The starting design is a 65-residue minibinder with two helices and an acidic tail. Its target is a putative ATP-dependent zinc protease domain-containing protein from Bacteroidota.

Starting binder: MSYSNYSEQEMDDLKKYLLRAFLASPGFSPAAKRRLERMMDAYMREQVRRGKMSPEDDGPDDDDQ

Target: MPKKTIGRIDKADFPTLDLFGIDIKIDTGAYTSSIHCHKVLVDNDELVCLFYDEGHPYYNGKEIRFKEYTFAKVKSSNGVVQKRYKVKTTIVLFEKEYSISLTLSTREDMKYPILIGRKFLTKKFIVDVTQKDVSFNNKK

Folding the sequences together gives this model.
Amino acid sequence: MPKKTIGRIDKADFPTLDLFGIDIKIDTGAYTSSIHCHKVLVDNDELVCLFYDEGHPYYNGKEIRFKEYTFAKVKSSNGVVQKRYKVKTTIVLFEKEYSISLTLSTREDMKYPILIGRKFLTKKFIVDVTQKDVSFNNKK
Amino acid sequence: MSYSNYSEQEMDDLKKYLLRAFLASPGFSPAAKRRLERMMDAYMREQVRRGKMSPEDDGPDDDDQ
Repeated sequence: MPKKTIGRIDKADFPTLDLFGIDIKIDTGAYTSSIHCHKVLVDNDELVCLFYDEGHPYYNGKEIRFKEYTFAKVKSSNGVVQKRYKVKTTIVLFEKEYSISLTLSTREDMKYPILIGRKFLTKKFIVDVTQKDVSFNNKK
Repeated sequence: MSYSNYSEQEMDDLKKYLLRAFLASPGFSPAAKRRLERMMDAYMREQVRRGKMSPEDDGPDDDDQ
């Protein structure tokens, strides 16, 4: 089966996170995908997340709850190993729903708060760094 | 440290403990942080052995900028 081509950046929906038309960066240098969280806490054994920093255009102030979550080891490009929470959710690209795991990053002021890594891309996509918004432009 | 003798329920209880401790860990002493790291590593090794977790050594860069 031929793989779909995806560019270096795009827009996607994350319906169960109540995020629609969200900028994503395709990051072949990372294995596991990530999303920036303004705030993370545990309440009644659920992980409660607020995505994006206050003041960001995509910030909506909604608390998203996960009953299922775990840890992941994340190694940055400078070799530092850290642990982060990891959750599963759904991404919509090319008008198709996909399962995706996201680690939760609390790092401020990221240019692209959502990074899509090789685990998600493998066997699904060919990455063409000269293109952008391929999925977004193919809607309809 | 080893969790190979823990039941499934004991592993679930341990997971809950570790997740709460991790949230509180910025306030821990350096020794307490190291102990938590060792416990989390042991938990993940056992869950990999049980086939309930993938050994994930890579992750996204924090900053491509």

Both helices lie against target strands bearing Phe71, Lys73, Lys83 and Tyr85, while the tail trails across the neighboring surface. Every structure and outcome here comes from computation, with nothing measured in an experiment. Each step makes one or more swaps in the parent, meaning the best binder so far, and is compared with it.

## Step 1: Positions 22, 43, 57 and 59

What happens with glutamine in place of the binder's Phe22, phenylalanine in place of Tyr43, tyrosine in place of Asp57 and glutamate in place of Gly59?

Result: Computed binding goes down. In the parent, Phe22 on the first helix rests against the target's Phe71, Lys83, Arg84 and Tyr85, Tyr43 on the second meets Phe71, and the two tail residues only graze the surface. The variant cannot be placed reliably. Losing the Phe22 ring is a plausible cause, but four swaps come together.

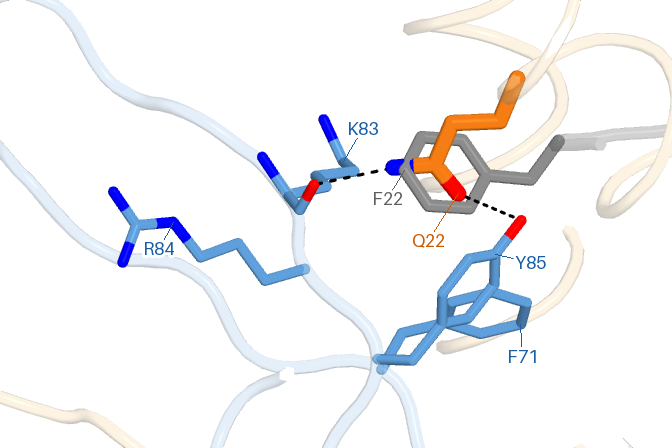
Glutamine (orange) in place of Phe22 (gray), with the target's Phe71, Lys83, Arg84 and Tyr85 in blue. Dashes in these pictures mark polar contacts in a single prediction; the text follows the consensus of the predictions, so the two can differ.

## Step 2: Position 62

Does glutamate in place of Asp62, in the binder's tail, make a difference?

Result: Predicted binding is about the same, and the parent stays. Aspartate lies against the target's Arg107, whereas the longer glutamate only brushes Asp27, suggesting that the arginine contact matters little.

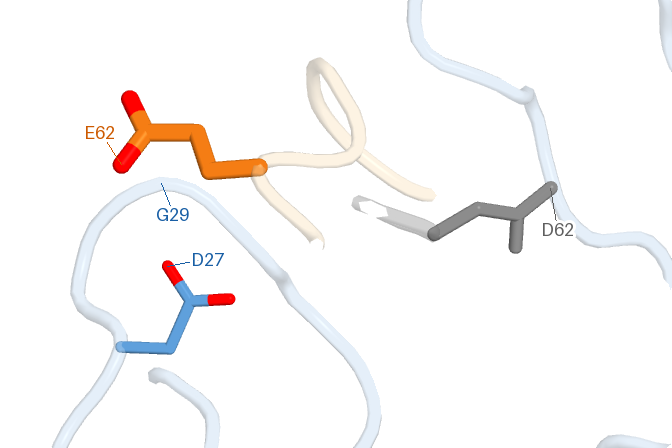
Glutamate in place of Asp62 near the target's Asp27 and Gly29, with the old binder overlaid on the new pose.

## Step 3: Position 41

How does the binder fare with glutamine in place of Asp41, on its second helix?

Result: It is a poorer predicted binder. Aspartate forms salt bridges with the target's Lys73 and Lys83. Glutamine is neutral and longer, and may fit badly between those lysines, though its pose is too uncertain to tell.

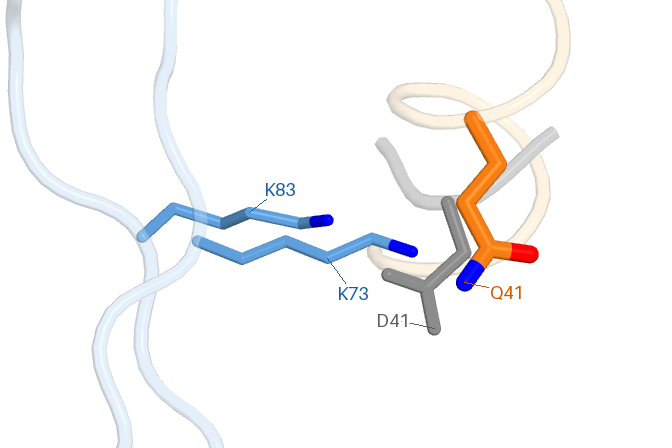
Glutamine in place of Asp41, with the target's Lys73 and Lys83.

## Step 4: Position 63

What does tryptophan in place of the tail's Asp63 do?

Result: Computed binding holds level, and the swap is not kept. Aspartate has no lasting partner on the target, and the large ring merely skims the target's Thr28, apparently burying too little surface to matter.

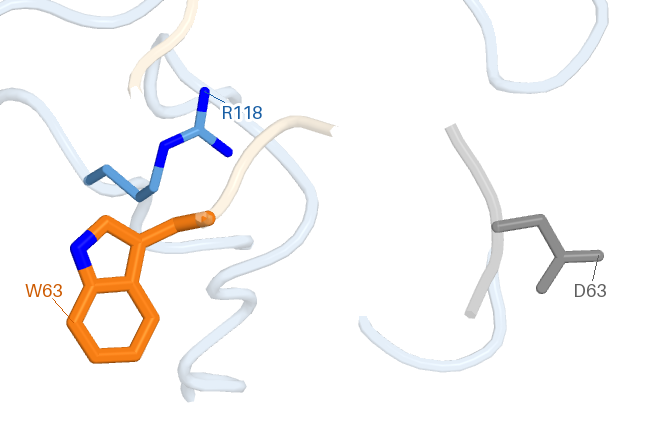
Tryptophan in place of Asp63, with the target's Arg118 and the old binder overlaid on the new pose.

## Step 5: Position 19

What follows from alanine in place of Leu19, on the binder's first helix?

Result: Computed binding goes up sharply, and this variant becomes the parent. Leucine touches the target's Tyr69, Phe71 and Tyr85. Alanine keeps the Tyr69 contact and the backbone hydrogen bond to Tyr85, while the binder shifts and brings its Lys15 against Tyr69. The small side chain probably lets the helix settle better among these aromatic rings.

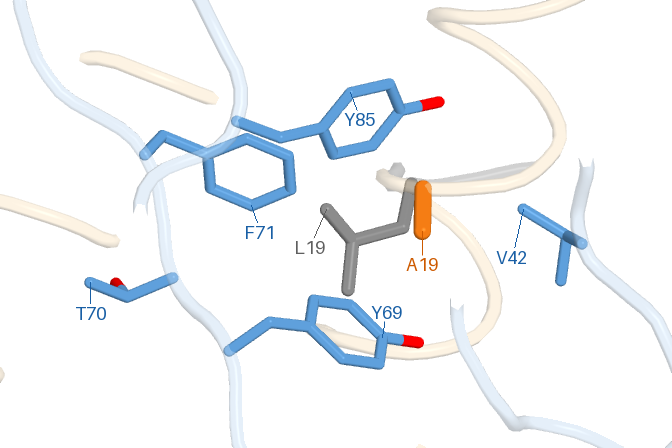
Alanine in place of Leu19, with the target's Tyr69, Phe71 and Tyr85.

## Step 6: Positions 23, 53, 60 and 65

What comes of tryptophan in place of the binder's Leu23, phenylalanine in place of both Met53 and Pro60, and isoleucine in place of Gln65?

Result: The set is predicted to weaken binding. On the first helix, tryptophan gains a hydrogen bond to the backbone of the target's Val40 but loses leucine's contact with Val42. In the tail, Phe53 leans on the target's Thr70, Phe60 finds no stable partner, and Ile65 gives up glutamine's contact with the target's Met110. No single swap can be blamed.

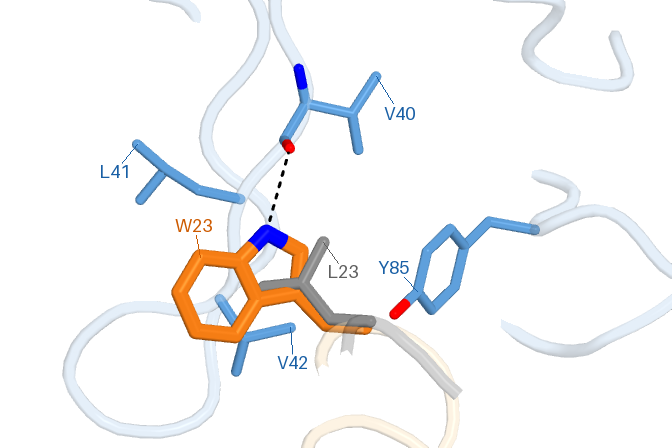
Tryptophan in place of Leu23, with the target's Val40, Leu41, Val42 and Tyr85.

## Step 7: Position 15

How does glutamine in place of Lys15, on the binder's first helix, compare?

Result: The swap is computed to be unfavorable. Both residues lie against the target's Tyr69, and glutamine even adds a hydrogen bond to its backbone, so the contacts do not explain the drop. The lost positive charge may matter, since the target's Glu68 is nearby.

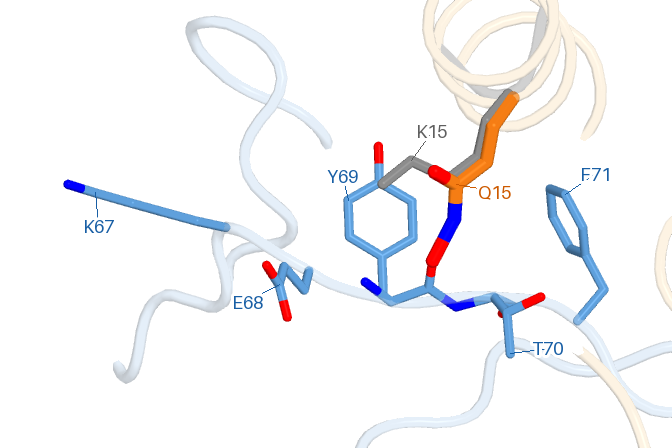
Glutamine in place of Lys15, with target residues Lys67 through Phe71.

## Step 8: Positions 23, 53, 56 and 60

What about proline in place of the binder's Leu23, arginine in place of Met53, and aspartate in place of both Glu56 and Pro60?

Result: Together they are predicted to diminish binding. Both aspartates hydrogen bond through their backbones to the target's Tyr31. Arg53 bonds to the backbone of the target's Phe71 but sits near the like-charged Lys86. Proline, which tends to disrupt helices, loses the backbone hydrogen bond to the target's Tyr85. Either drawback could contribute, but neither is tested alone.

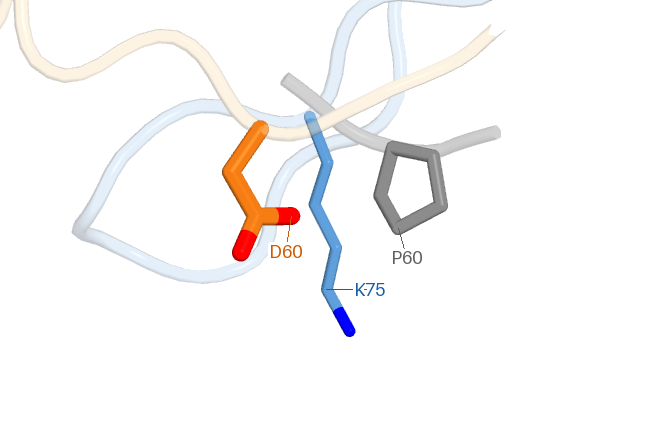
Aspartate in place of Pro60, with the target's Lys75.

## Step 9: Position 18

Does tyrosine in place of the binder's Leu18 change anything?

Result: The prediction hardly moves, so leucine stays. Either side chain reaches from the first helix to the target's Phe71, which seems to accept an aliphatic or an aromatic neighbor here.

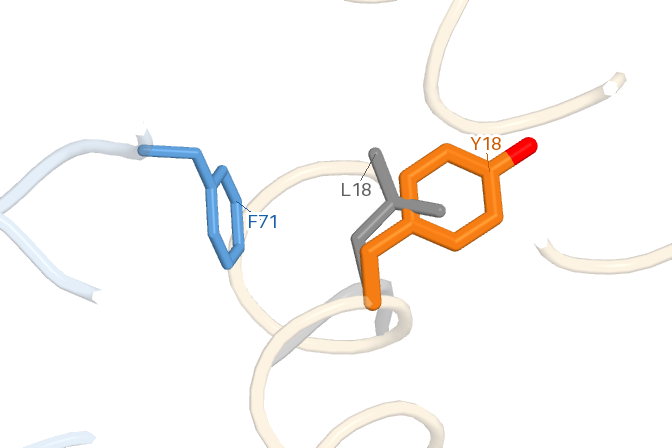
Tyrosine in place of Leu18, with the target's Phe71.

## Step 10: Position 44

What is the effect of tryptophan in place of Met44, on the binder's second helix?

Result: Computed binding goes down steeply. Methionine fits against the target's Phe71 and Ala72, while the variant has no dependable pose. A broad, rigid ring probably cannot occupy the space that suits a slender, flexible chain.

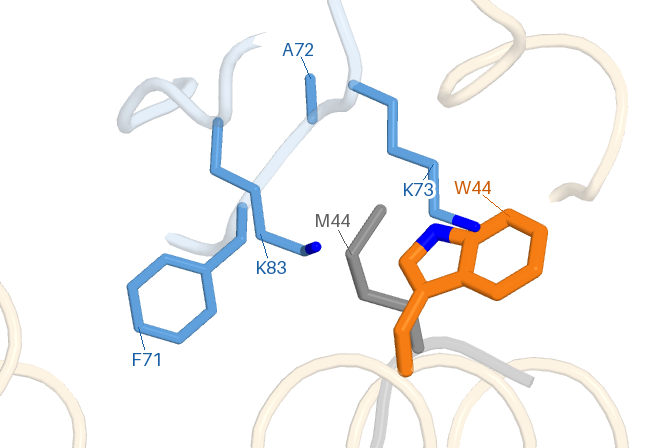
Tryptophan in place of Met44, with the target's Phe71, Ala72, Lys73 and Lys83.

## Step 11: Position 22

How does tyrosine in place of the binder's Phe22 turn out?

Result: This variant is a poorer predicted binder. Phenylalanine lies along the target's Lys83, Arg84 and Tyr85. Tyrosine adds a hydrogen bond to the Lys83 backbone but loses Arg84, and the binder's Leu23 trades its backbone hydrogen bond to Tyr85 for a packing contact. Accommodating the hydroxyl may nudge the helix out of position.

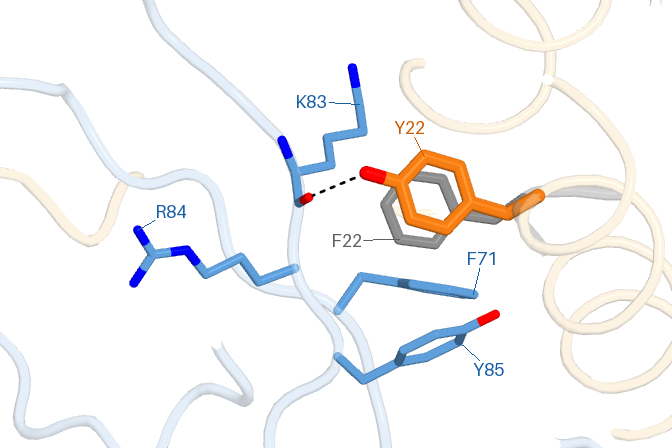
Tyrosine in place of Phe22, with the target's Phe71, Lys83, Arg84 and Tyr85.

## Step 12: Position 22 again

And what of valine in place of Phe22?

Result: It is predicted to weaken binding greatly. Valine reaches only the target's Tyr85, and the binder's Leu23 again loses its backbone hydrogen bond. The short, branched side chain seems unable to span the strand as a flat ring does.

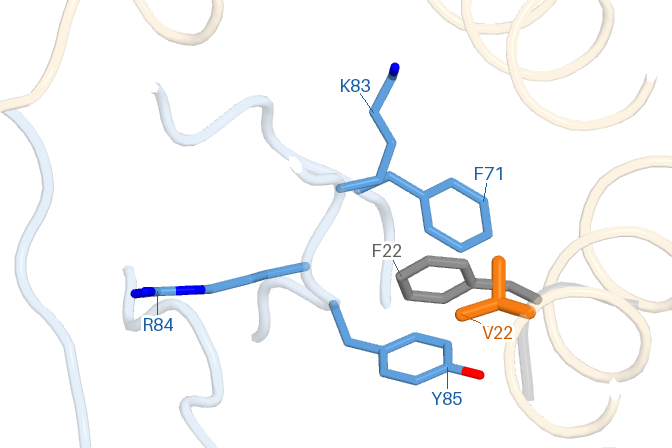
Valine in place of Phe22, with the target's Phe71, Lys83, Arg84 and Tyr85.

## Step 13: Position 20

What happens with proline in place of Arg20, on the binder's first helix?

Result: The swap is computed to be highly unfavorable. Arginine rests on the target's Val42 and forms a salt bridge with Asp45. Proline cannot pair with that charge and may also bend the helix, although the variant's placement is too uncertain to separate these effects.

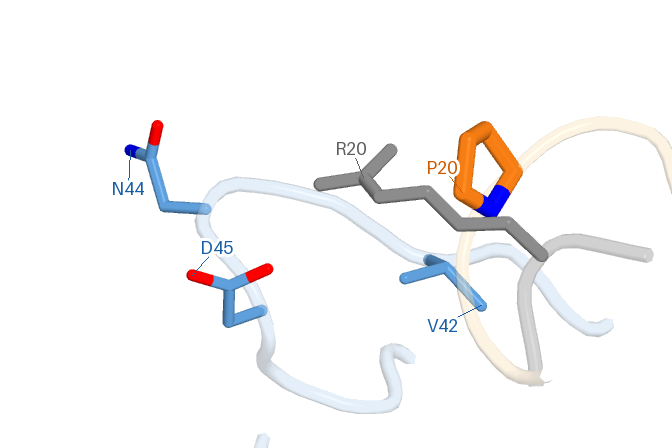
Proline in place of Arg20, overlaid on the earlier pose, with the target's Val42, Asn44 and Asp45.

## Step 14: Position 23

How does the binder respond to alanine in place of its Leu23?

Result: The swap is predicted to boost binding and joins Ala19 in the new parent. Alanine gives up leucine's contacts with the target's Leu41 and Val42 but keeps the backbone hydrogen bond to Tyr85. No new contact explains the gain; a small, helix-favoring residue may simply sit more easily here.

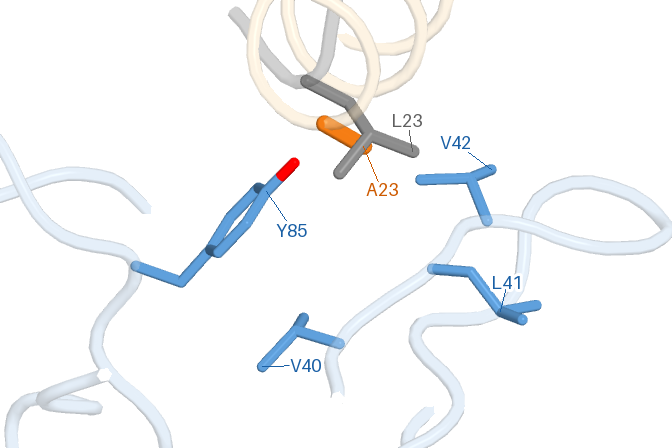
Alanine in place of Leu23, with the target's Val40, Leu41, Val42 and Tyr85.

## Step 15: Positions 15, 41, 54 and 58

What follows from arginine in place of the binder's Lys15, asparagine in place of Asp41, aspartate in place of Ser54 and leucine in place of Asp58?

Result: This is a better predicted binder, and all four swaps carry forward. Arg15 stays against the target's Tyr69 and hydrogen bonds to it, while Asn41 holds the target's Lys73 and Lys83 by hydrogen bonds instead of salt bridges. Asp54 gains a salt bridge to the target's Lys119, and Leu58 loses one to Lys86, along with hydrogen bonds to Thr32 and Lys73.

The pose also shifts, bringing the binder's Ala19, Met53 and Asp57 against the target's Phe71, Thr70 and Ala72, respectively. The credit belongs to the group. Still, asparagine's presence hints that glutamine's earlier trouble at position 41 involves its length.

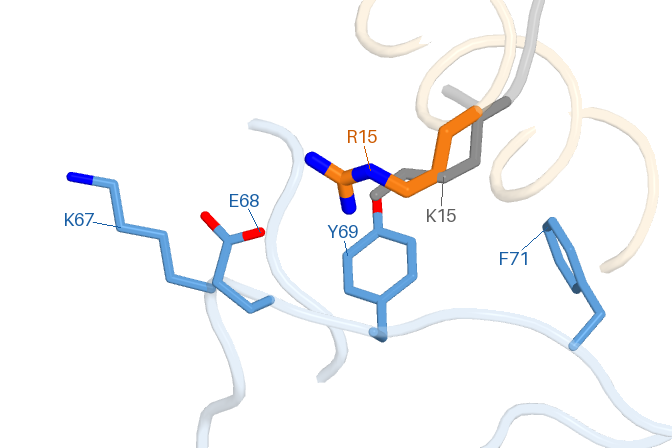
Arginine in place of Lys15, with the target's Lys67, Glu68, Tyr69 and Phe71.

## Step 16: Position 59

Does glutamine in place of the tail's Gly59 matter?

Result: Computed binding is essentially unchanged, and glycine stays. Glycine grazes the target's Lys73, while glutamine has no consistent partner. Neighboring tail residues gain contacts with the target's Lys73, Val74 and Arg118, but the binder's Ala19 leaves the target's Phe71, so the changes may offset each other.

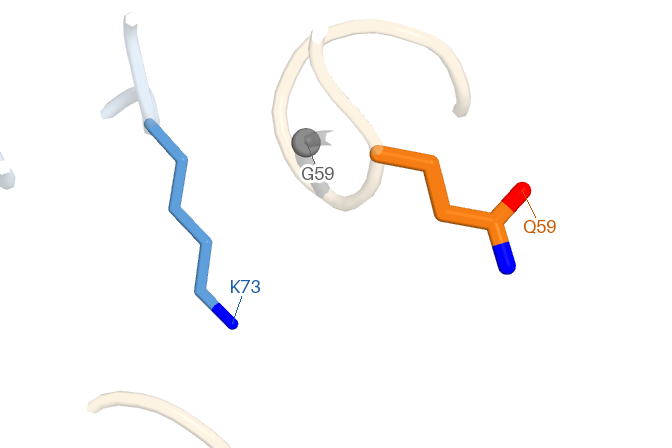
Glutamine in place of Gly59, with the target's Lys73.

## Step 17: Position 62

What does alanine in place of the binder's Asp62 do?

Result: The swap is computed to be roughly neutral and is not kept. It removes a salt bridge with the target's Lys73, suggesting that this pairing near the tail's tip contributes little.

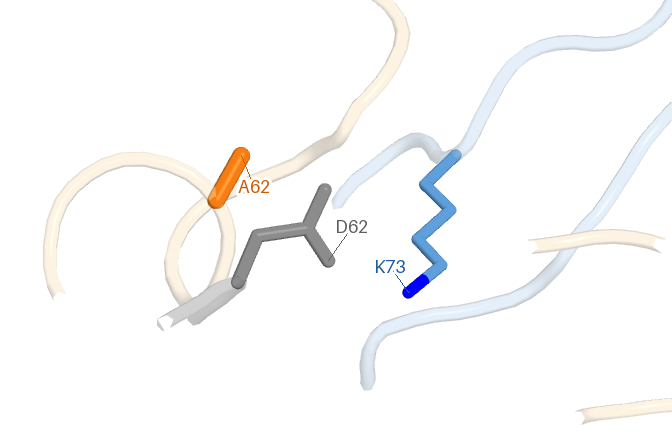
Alanine in place of Asp62, with the target's Lys73.

## Step 18: Position 15

How does glutamate in place of the binder's Arg15 fare?

Result: It is predicted to diminish binding severely. Glutamate still touches the target's Tyr69 but loses the hydrogen bond. The binder's Ala19 and Met53 also part from the target's Phe71 and Thr70, though other contacts form. Repulsion from the target's Glu68 would fit the pattern here, in which a neutral residue costs something and a negative one much more.

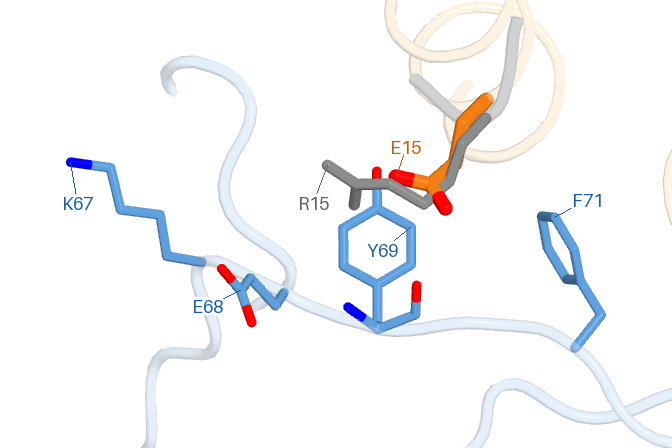
Glutamate in place of Arg15, with the target's Lys67, Glu68, Tyr69 and Phe71.

## What does this target want from a binder?

The best design is the one from step 15, a far better predicted binder than the start, with a confidently modelled interface. It carries Arg15, Ala19, Ala23, Asn41, Asp54 and Leu58.

Final binder: MSYSNYSEQEMDDLRKYLARAFAASPGFSPAAKRRLERMMNAYMREQVRRGKMDPEDLGPDDDDQ

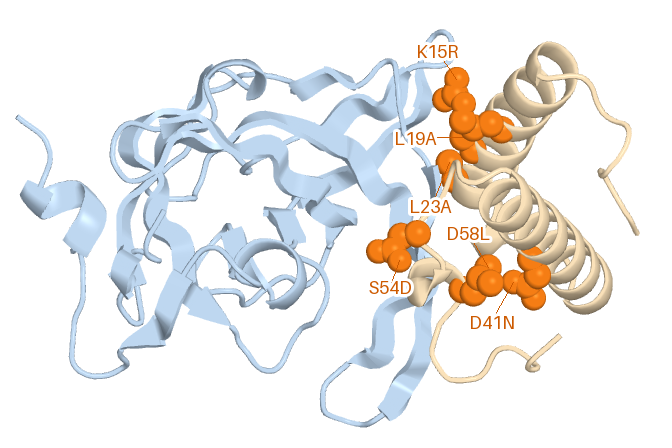
The final complex, with the target in pale blue, the binder in pale orange and the side chains that differ from the start as orange spheres.

On the binder's first helix, the predictions favor a positive residue at position 15 beside the target's Tyr69, arginine at 20 facing the target's Asp45, and phenylalanine at 22 along the target's Lys83 to Tyr85. They prefer alanine to leucine at 19 and 23, where the binder's backbone hydrogen bonds to Tyr85. Position 18 accepts leucine or tyrosine.

On the second helix, they favor flexible methionine at 44 against the target's Phe71, and a short polar residue at 41 facing the target's Lys73 and Lys83: aspartate, or asparagine with its accompanying swaps. The tail makes contacts too, but the single swaps at 59, 62 and 63 make little computed difference.

The predictions argue against a negative charge at binder position 15, proline in the first helix, glutamine at 15 or 41, tryptophan at 44, and either shrinking Phe22 or adding a hydroxyl to it.